# Editing a minibinder against a glyoxalase-like domain protein

A histidine stands on one strand of this glyoxalase-like domain protein, offering a ring that can both pack against a neighbour and share a hydrogen bond. Around it, the binding site combines largely hydrophobic strands with loops that carry acidic side chains.

Target sequence: MTSSAAVTAPVAPERIGQISVLVQDVERATAFYRDVLGLRFLFSAPPGLAFFDCGGVRLMLSRPEGESGGTSVLYYLVPDIRAAYDTLAARGVTFVDEPHLIARMPDHDLWMVFLRDSEGNTVGLMSEVRPPAPR

The binder was a helical miniprotein of 81 residues.

Starting sequence: NEDEEIIEEFVEELYDALEEEYEDEDVTRDDLRDAFYDVLEDFADENGLDFEPDPDDPLARKIHKVAVYILIYFDGKLARR

Here is the predicted structure of the unmutated complex.
């Protein structure tokens, strides 16, 4: 709904919605997170994906694809992704892309955008937008 | 048990389709989303499933959720490319 948020508009991250963790061996890591740490396994997508739930936060395991670094990507849930984008851009944040629709879920549309923090890490923002009535 | 086999088959089809799209250096997020819906719609037709905004079928809901998680993975890969 709203865009063109002024520099002072709140971004208001509410919680982390997803954490992506790079692992060298997805099967071995799946066993660790499931059996050693006890996270709730959701499903795997061979050859290189596994998903878990931890208190409503999605954990995704995948293999690194380039520069090593074993890094994680945090996805912050914000109430209004367009407003957050406009505000952060006005604050000088470098974005990788623009807010874009991932997919329509039964009870919301899932939107995401990626940015670079002050250290060069990739950070995700996500928003669960309640779809307007079809008519 | 049969539901698990259906989900595994779908996961393989979707992952392969999205990976093929991703291999194109010029791939866009719209390309990924189009491929995602093509696979989802074809699978729905073949299996009598309905993935419209409020599916009542538990199997359809699980397949849709799994599909979106896989799509999120490829979307994130583009951001790091």
């Amino acid at each position: 709904m709203t865009s063109s948020a002024a520099v002072t508009a709140p971004v208001a991250p509410e919680r982390i919605g997803q954490i992506s963790v790079l692992v060298q061996d997805v099967e071995r890591a799946t066993a660790f997170y499931r059996d050693v740490l006890g996270l709730r396994f959701l499903f795997s997508a061979p050859p290189g994906l596994a998903f878990f739930d931890c208190g409503g936060v999605r954990l995704m395991l995948s293999r690194p694809e380039g520069e090593s670094g074993g890094t994680s990507v945090l996805y912050y849930l914000v109430p209004d992704i367009r407003a957050a984008y406009d505000t952060l851009a006005a604050r000088g944040v470098t974005f990788v892309d623009e807010p874009h629709l991932i997919a329509r879920m039964p009870d919301h549309d899932l939107w995401m955008v990626f940015l670079r923090d002050s250290e060069g890490n990739t950070v995700g923002l996500m928003s669960e937008v309640r779809p307007p009535a079809p008519r | 048990n049969e539901d698990e086999e259906i989900i595994e088959e779908f996961v393989e089809e979707l992952y392969d389709a999205l990976e093929e799209e991703y291999e194109d250096e010029d791939v866009t997020r719209d390309d990924l989303r189009d491929a995602f819906y093509d696979v989802l719609e074809d699978f729905a037709d073949e299996n009598g499933l309905d993935f419209e905004p409020d599916p009542d079928d538990p199997l359809a809901r699980k397949i849709h959720k799994v599909a979106v998680y896989i799509l999120i993975y490829f979307d994130g890969k583009l951001a790091r490319r």

All structures and outcomes described here were computed, so they are plausible predictions that no measurement has confirmed.

At the start, the binder's third helix made most of the contacts, spanning target residues from F43 and L49 to H100 and M105. The second helix lay along the target from D97 to R104, and the first touched A45, L49 and E65. Every edit refers to a binder position.

## Trial 1: Y37L, P53L and A79W

Together, Y37L, P53L and A79W scored below the starting design. Binder Y37, in helix 2, had hydrogen-bonded to the backbone of target R104, loop residue P53 had grazed target P106, and A79, in helix 3, had rested against target F114. The variant could not be placed reliably on the target, leaving no new contacts to explain the result. The edits were dropped.

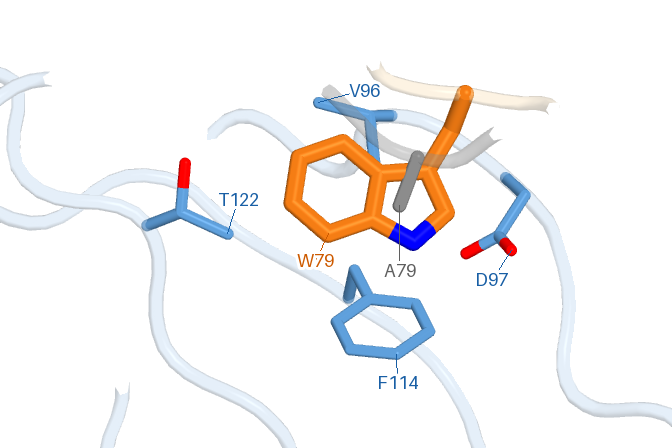
A79W is shown with the old side chain in gray, the new one in orange, and target V96, D97, F114 and T122 in blue. The close-ups each come from a single predicted structure, whose polar contacts are dashed; the discussion ignores those that don't recur across predictions.

## Trial 2: R29P

R29P scored above the starting design and became the best design so far. The arginine, in helix 2, had formed a salt bridge with target D97 and a hydrogen bond with target H100. Proline kept only the packing against H100, but contacts appeared elsewhere: binder R33 met target I102, binder A79 made a backbone hydrogen bond to target R116, and binder R80 reached target T122. The compact ring may have let the binder settle more favorably, outweighing the lost polar bonds.

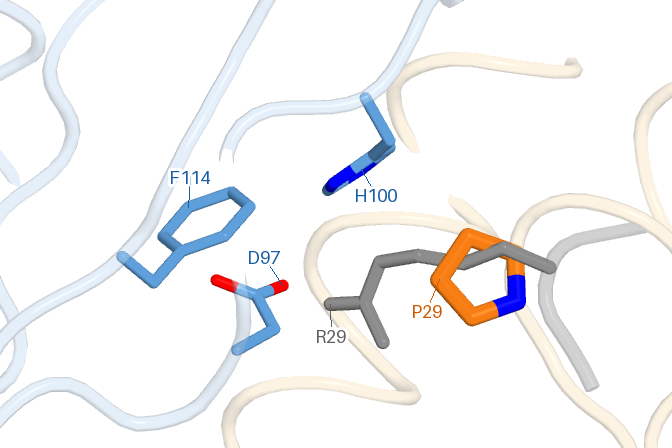
R29P is shown with target D97, H100 and F114.

## Trial 3: V66F, Y73P and D75Q

The helix 3 edits V66F, Y73P and D75Q scored far below the best design so far and were discarded. Position 66 still touched target F43. Proline at 73 kept target L49 and M60 but exchanged S62 for F51, while glutamine at 75 lost the hydrogen bond to target H100. Proline within a helix disrupts backbone hydrogen bonding, so distortion and the missing histidine bond were both plausible causes.

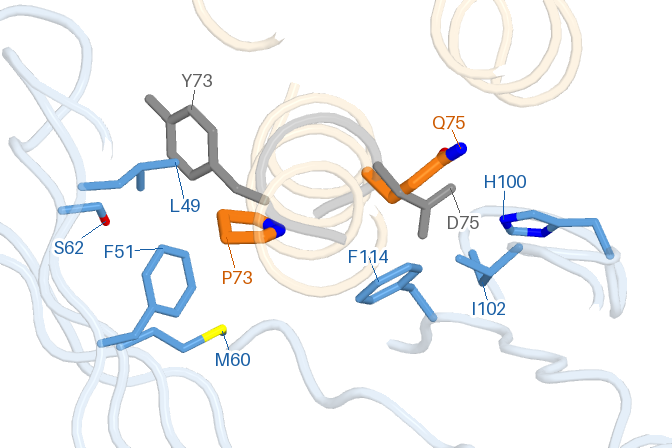
Y73P and D75Q are shown with target L49, F51, M60, S62, H100, I102 and F114.

## Trial 4: Y69L and R80L

With Y69L and R80L, the binder scored above the best design so far, and both edits were carried forward. In helix 3, L69 lay against target F43, F51 and R58, just as tyrosine had, and L80 kept arginine's contact with target T122. Leucine may have fitted the two aromatic rings more comfortably, but the unchanged partners did not explain the gain or show which edit supplied it.

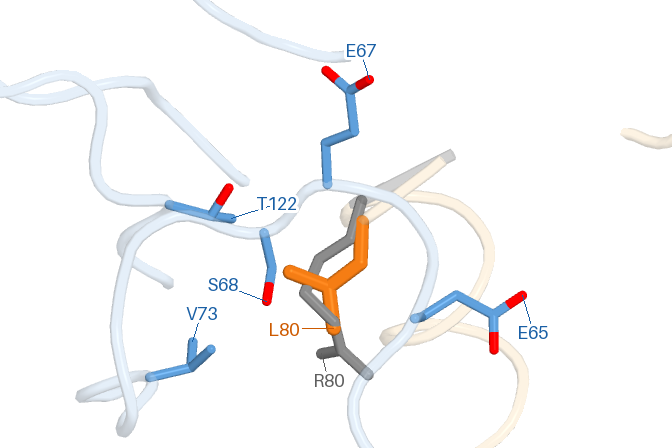
R80L is shown with target E65, E67, S68, V73 and T122.

## Trial 5: F36M, Y73R and L80R

The combination of F36M, Y73R and L80R scored above the best design so far and replaced it. Position 36, in helix 2, only brushed the target before and after. Binder R73 preserved tyrosine's packing against target L49, M60 and S62, adding a hydrogen bond to the backbone of target R63 and a salt bridge with target E67. Arginine suits such a boundary because its hydrocarbon stem can cover nonpolar surface while its charged tip reaches an acidic loop.

The restored binder R80 now touched target E67, V73 and T122 and hydrogen-bonded to the target backbone at S68 and G70. Some contacts disappeared, including the bond from binder H64 to target R104, but the new hold on the loop probably compensated.

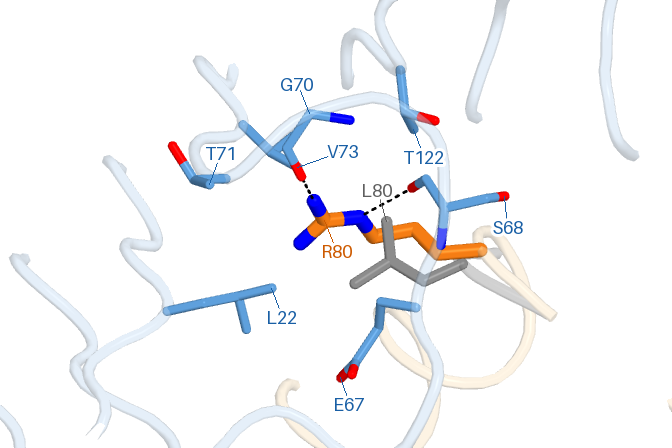
L80R is shown with target L22, E67, S68, G70, T71, V73 and T122.

## Trial 6: Y37F

Y37F scored below the best design so far. Removing the hydroxyl eliminated the hydrogen bond to the backbone of target R104, and the remaining ring found no lasting contact. Tyrosine, which was retained, apparently served this part of helix 2 through its polar tip.

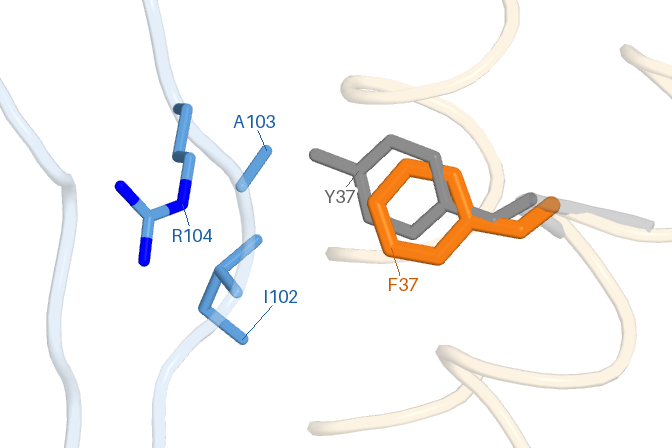
Y37F is shown with target I102, A103 and R104.

## Trial 7: D75I

The single edit D75I scored far below the best design so far. Aspartate had packed against target H100 and I102 and hydrogen-bonded to the histidine. Isoleucine touched target I102 and F114 but lost H100 entirely. Extra hydrophobic contact seemed a poor substitute for a well-placed hydrogen bond acceptor, and D75 stayed.

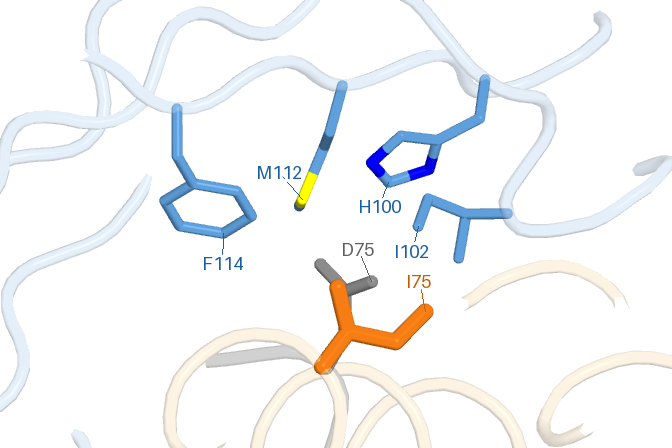
D75I is shown with target H100, I102, M112 and F114.

## Trial 8: I70M

I70M, in helix 3, scored below the best design so far and was not kept. Isoleucine had pressed against target F43, whereas methionine left that ring and only skimmed target A45. Both are hydrophobic, so the difference probably lay in shape, with the branched side chain holding its bulk nearer the ring.

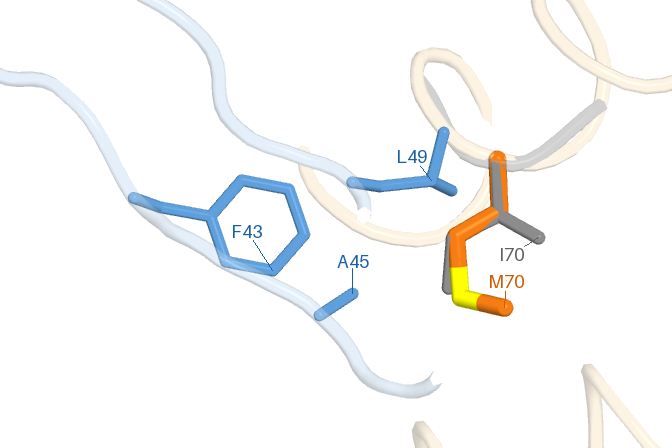
I70M is shown with target F43, A45 and L49.

## Trial 9: H64Q

The H64Q variant scored below the best design so far. Histidine, in helix 3, had lain against target M105, while glutamine made no persistent contact. A flat ring likely offered the methionine a better surface than a flexible amide did, and H64 remained.

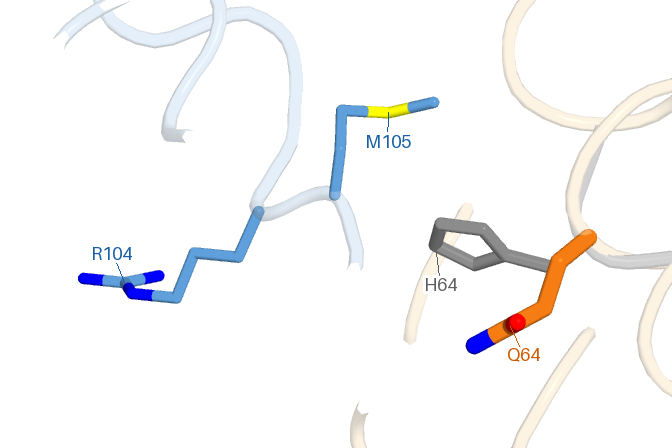
H64Q is shown with target R104 and M105.

## Trial 10: R73Y

R73Y, a return to the starting residue, scored far below the best design so far. Tyrosine still covered target L49, M60 and S62, but the bonds to target R63 and E67 vanished, and binder R80 lost its hydrogen bonds to target S68. This trial isolated one edit from trial 5, suggesting that R73 both gripped the loop and helped R80 to engage it. Arginine was retained.

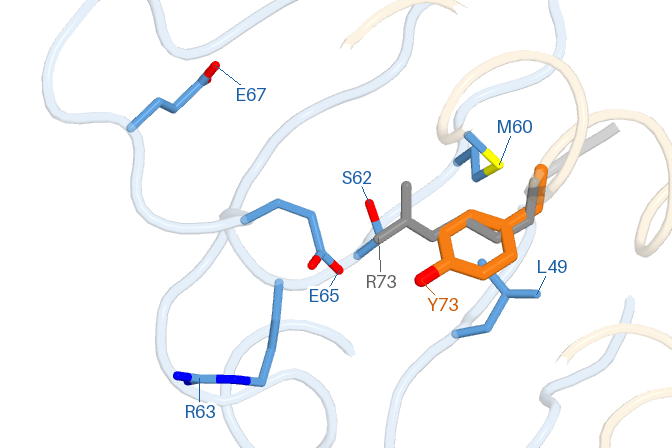
R73Y is shown with target L49, M60, S62, R63, E65 and E67.

## Trial 11: V68M, L71F and R80S

Combined, V68M, L71F and R80S scored far below the best design so far and were set aside. Binder M68 added target L110 to its contacts with A103 and M105, and binder F71 stayed on target I102. Serine at 80 touched only target E67, losing the hydrogen bonds to the loop. That loss was a likely contributor, although the two bulkier residues may also have shifted helix 3.

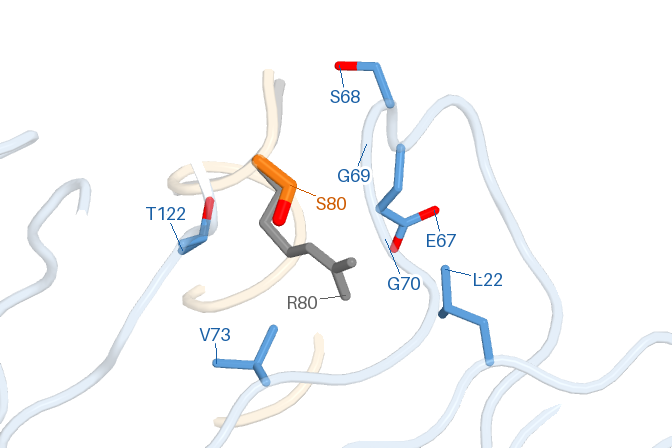
R80S is shown with target L22, E67, S68, G69, G70, V73 and T122.

## Trial 12: A79Y

On its own, A79Y scored far below the best design so far. Alanine had sat against target F114, with its backbone bonded to target R116. Tyrosine kept F114, reached target V96 and H100, and hydrogen-bonded to target D97. However, the R116 bond disappeared, as did some bonds between binder R80 and target S68. The large ring may have displaced the end of the helix, and alanine was kept.

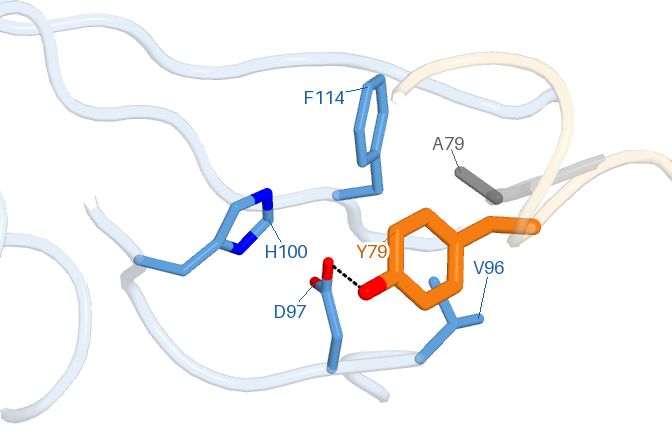
A79Y is shown with target V96, D97, H100 and F114.

## Trial 13: A35K and R80Q

The pair A35K and R80Q scored far below the best design so far and was dropped. Position 35, in helix 2, had no stable target contact with either residue. Glutamine at 80 kept only target T122, and binder R73 lost its salt bridge with target E67. A weaker hold on the loop was the likelier explanation, though an effect of the lysine could not be excluded.

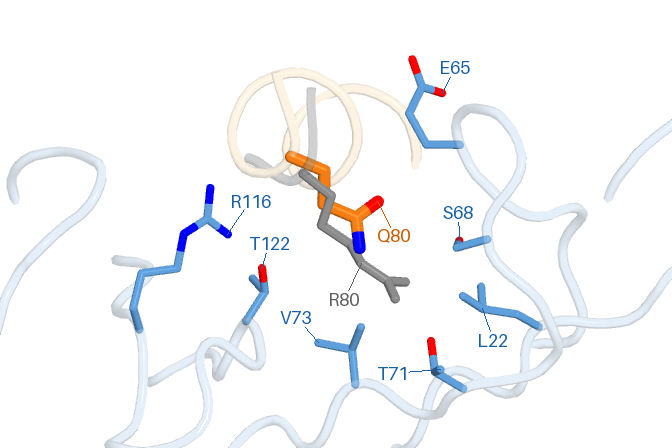
R80Q is shown with target L22, E65, S68, T71, V73, R116 and T122.

## Trial 14: H64F, L69E and D75H

A variant carrying H64F, L69E and D75H scored far below the best design so far and went no further. Binder F64 still met target M105, binder E69 gained a salt bridge with target R58, and binder H75 kept a hydrogen bond to target H100. Meanwhile, binder R80 lost its bonds to target S68. Placing a carboxylate against target F43 and F51 may have cost more in lost hydration than the salt bridge repaid, but the edits were not tested separately.

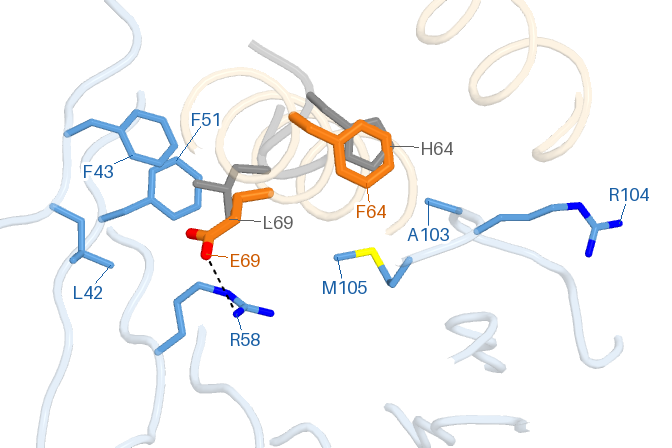
L69E and H64F are shown with target L42, F43, F51, R58, A103, R104 and M105.

## Trial 15: R33E, D75W and A79V

R33E, D75W and A79V together scored far below the best design so far, and none was kept. Binder R33 had bonded to the backbone of target L101, binder D75 to target H100, and the backbone of binder A79 to target R116. No dependable arrangement of the new complex emerged, so lost hydrogen bonds and crowding remained conjectures.

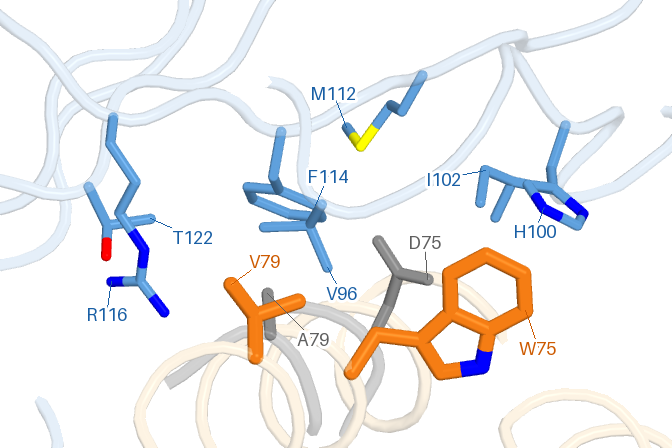
D75W and A79V are shown with target V96, H100, I102, M112, F114, R116 and T122.

## Trial 16: Y15F and L71Y

With Y15F and L71Y, the binder scored far below the best design so far, which stayed unchanged. In helix 1, F15 packed more fully against target A45 and L49, while Y71 in helix 3 remained on target I102. These local contacts did not explain the decline. Farther away, binder R73 traded its bonds to target R63 and E67 for a salt bridge with E65, and binder R80 lost a backbone bond to target S68, suggesting that the binder had shifted.

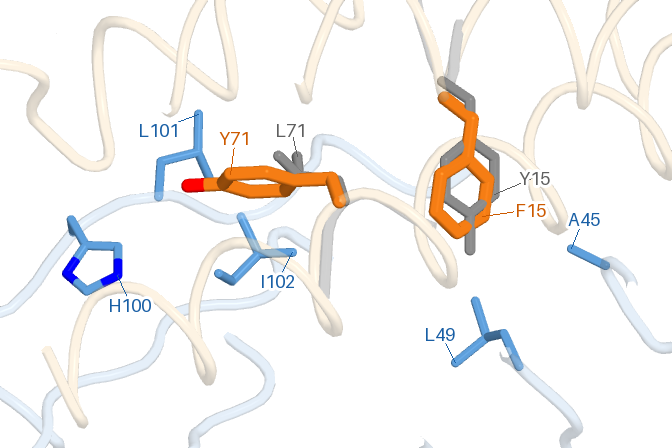
Y15F and L71Y are shown with target A45, L49, H100, L101 and I102.

## The final design: R29P, F36M, Y69L and Y73R

The best design overall came from trial 5. It scored far above the start, and its interface was predicted with confidence. Position 80 had passed through leucine and returned to arginine.

Final sequence: NEDEEIIEEFVEELYDALEEEYEDEDVTPDDLRDAMYDVLEDFADENGLDFEPDPDDPLARKIHKVAVLILIRFDGKLARR

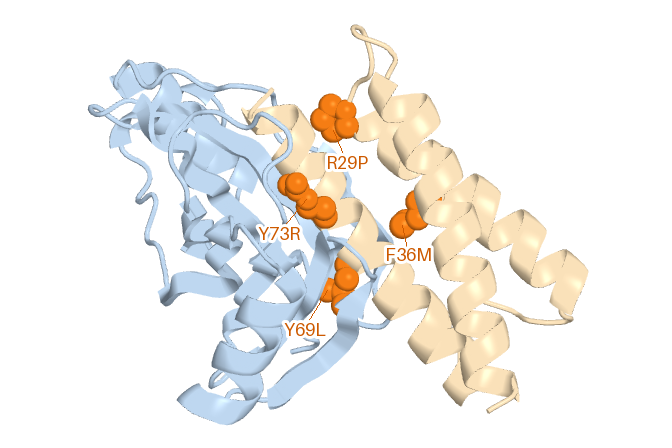
The final complex is shown with the target in pale blue, the binder in pale orange, and side chains that differ from the start as orange spheres.

## What this target wants from a binder

The predictions favor a helix that lays hydrophobic side chains across the target's strands, with polar anchors at the edges. In the final model, binder V66, L69 and I70 covered target F43, while binder H64, V68, L71 and I72 covered the patch formed by target I102, A103, M105 and M112.

The favored anchors are arginines at binder positions 73 and 80 for the target loop from R63 to G70, and aspartate at binder position 75 for target H100. A small alanine suits binder position 79. Along helix 2, the predictions favor proline at 29, with R33 and the hydroxyl of Y37 bonding to the target backbone.

They argue against a hydrophobic replacement at binder position 75, a large ring at 79, tyrosine at 73, phenylalanine at 37, methionine at 70 and glutamine at 64. Less certainly, because those edits came in groups, they disfavor aromatic residues at 71, a negative charge at 69 and shorter polar residues at 80. Added contacts are unlikely to improve predicted binding if they loosen the polar anchors.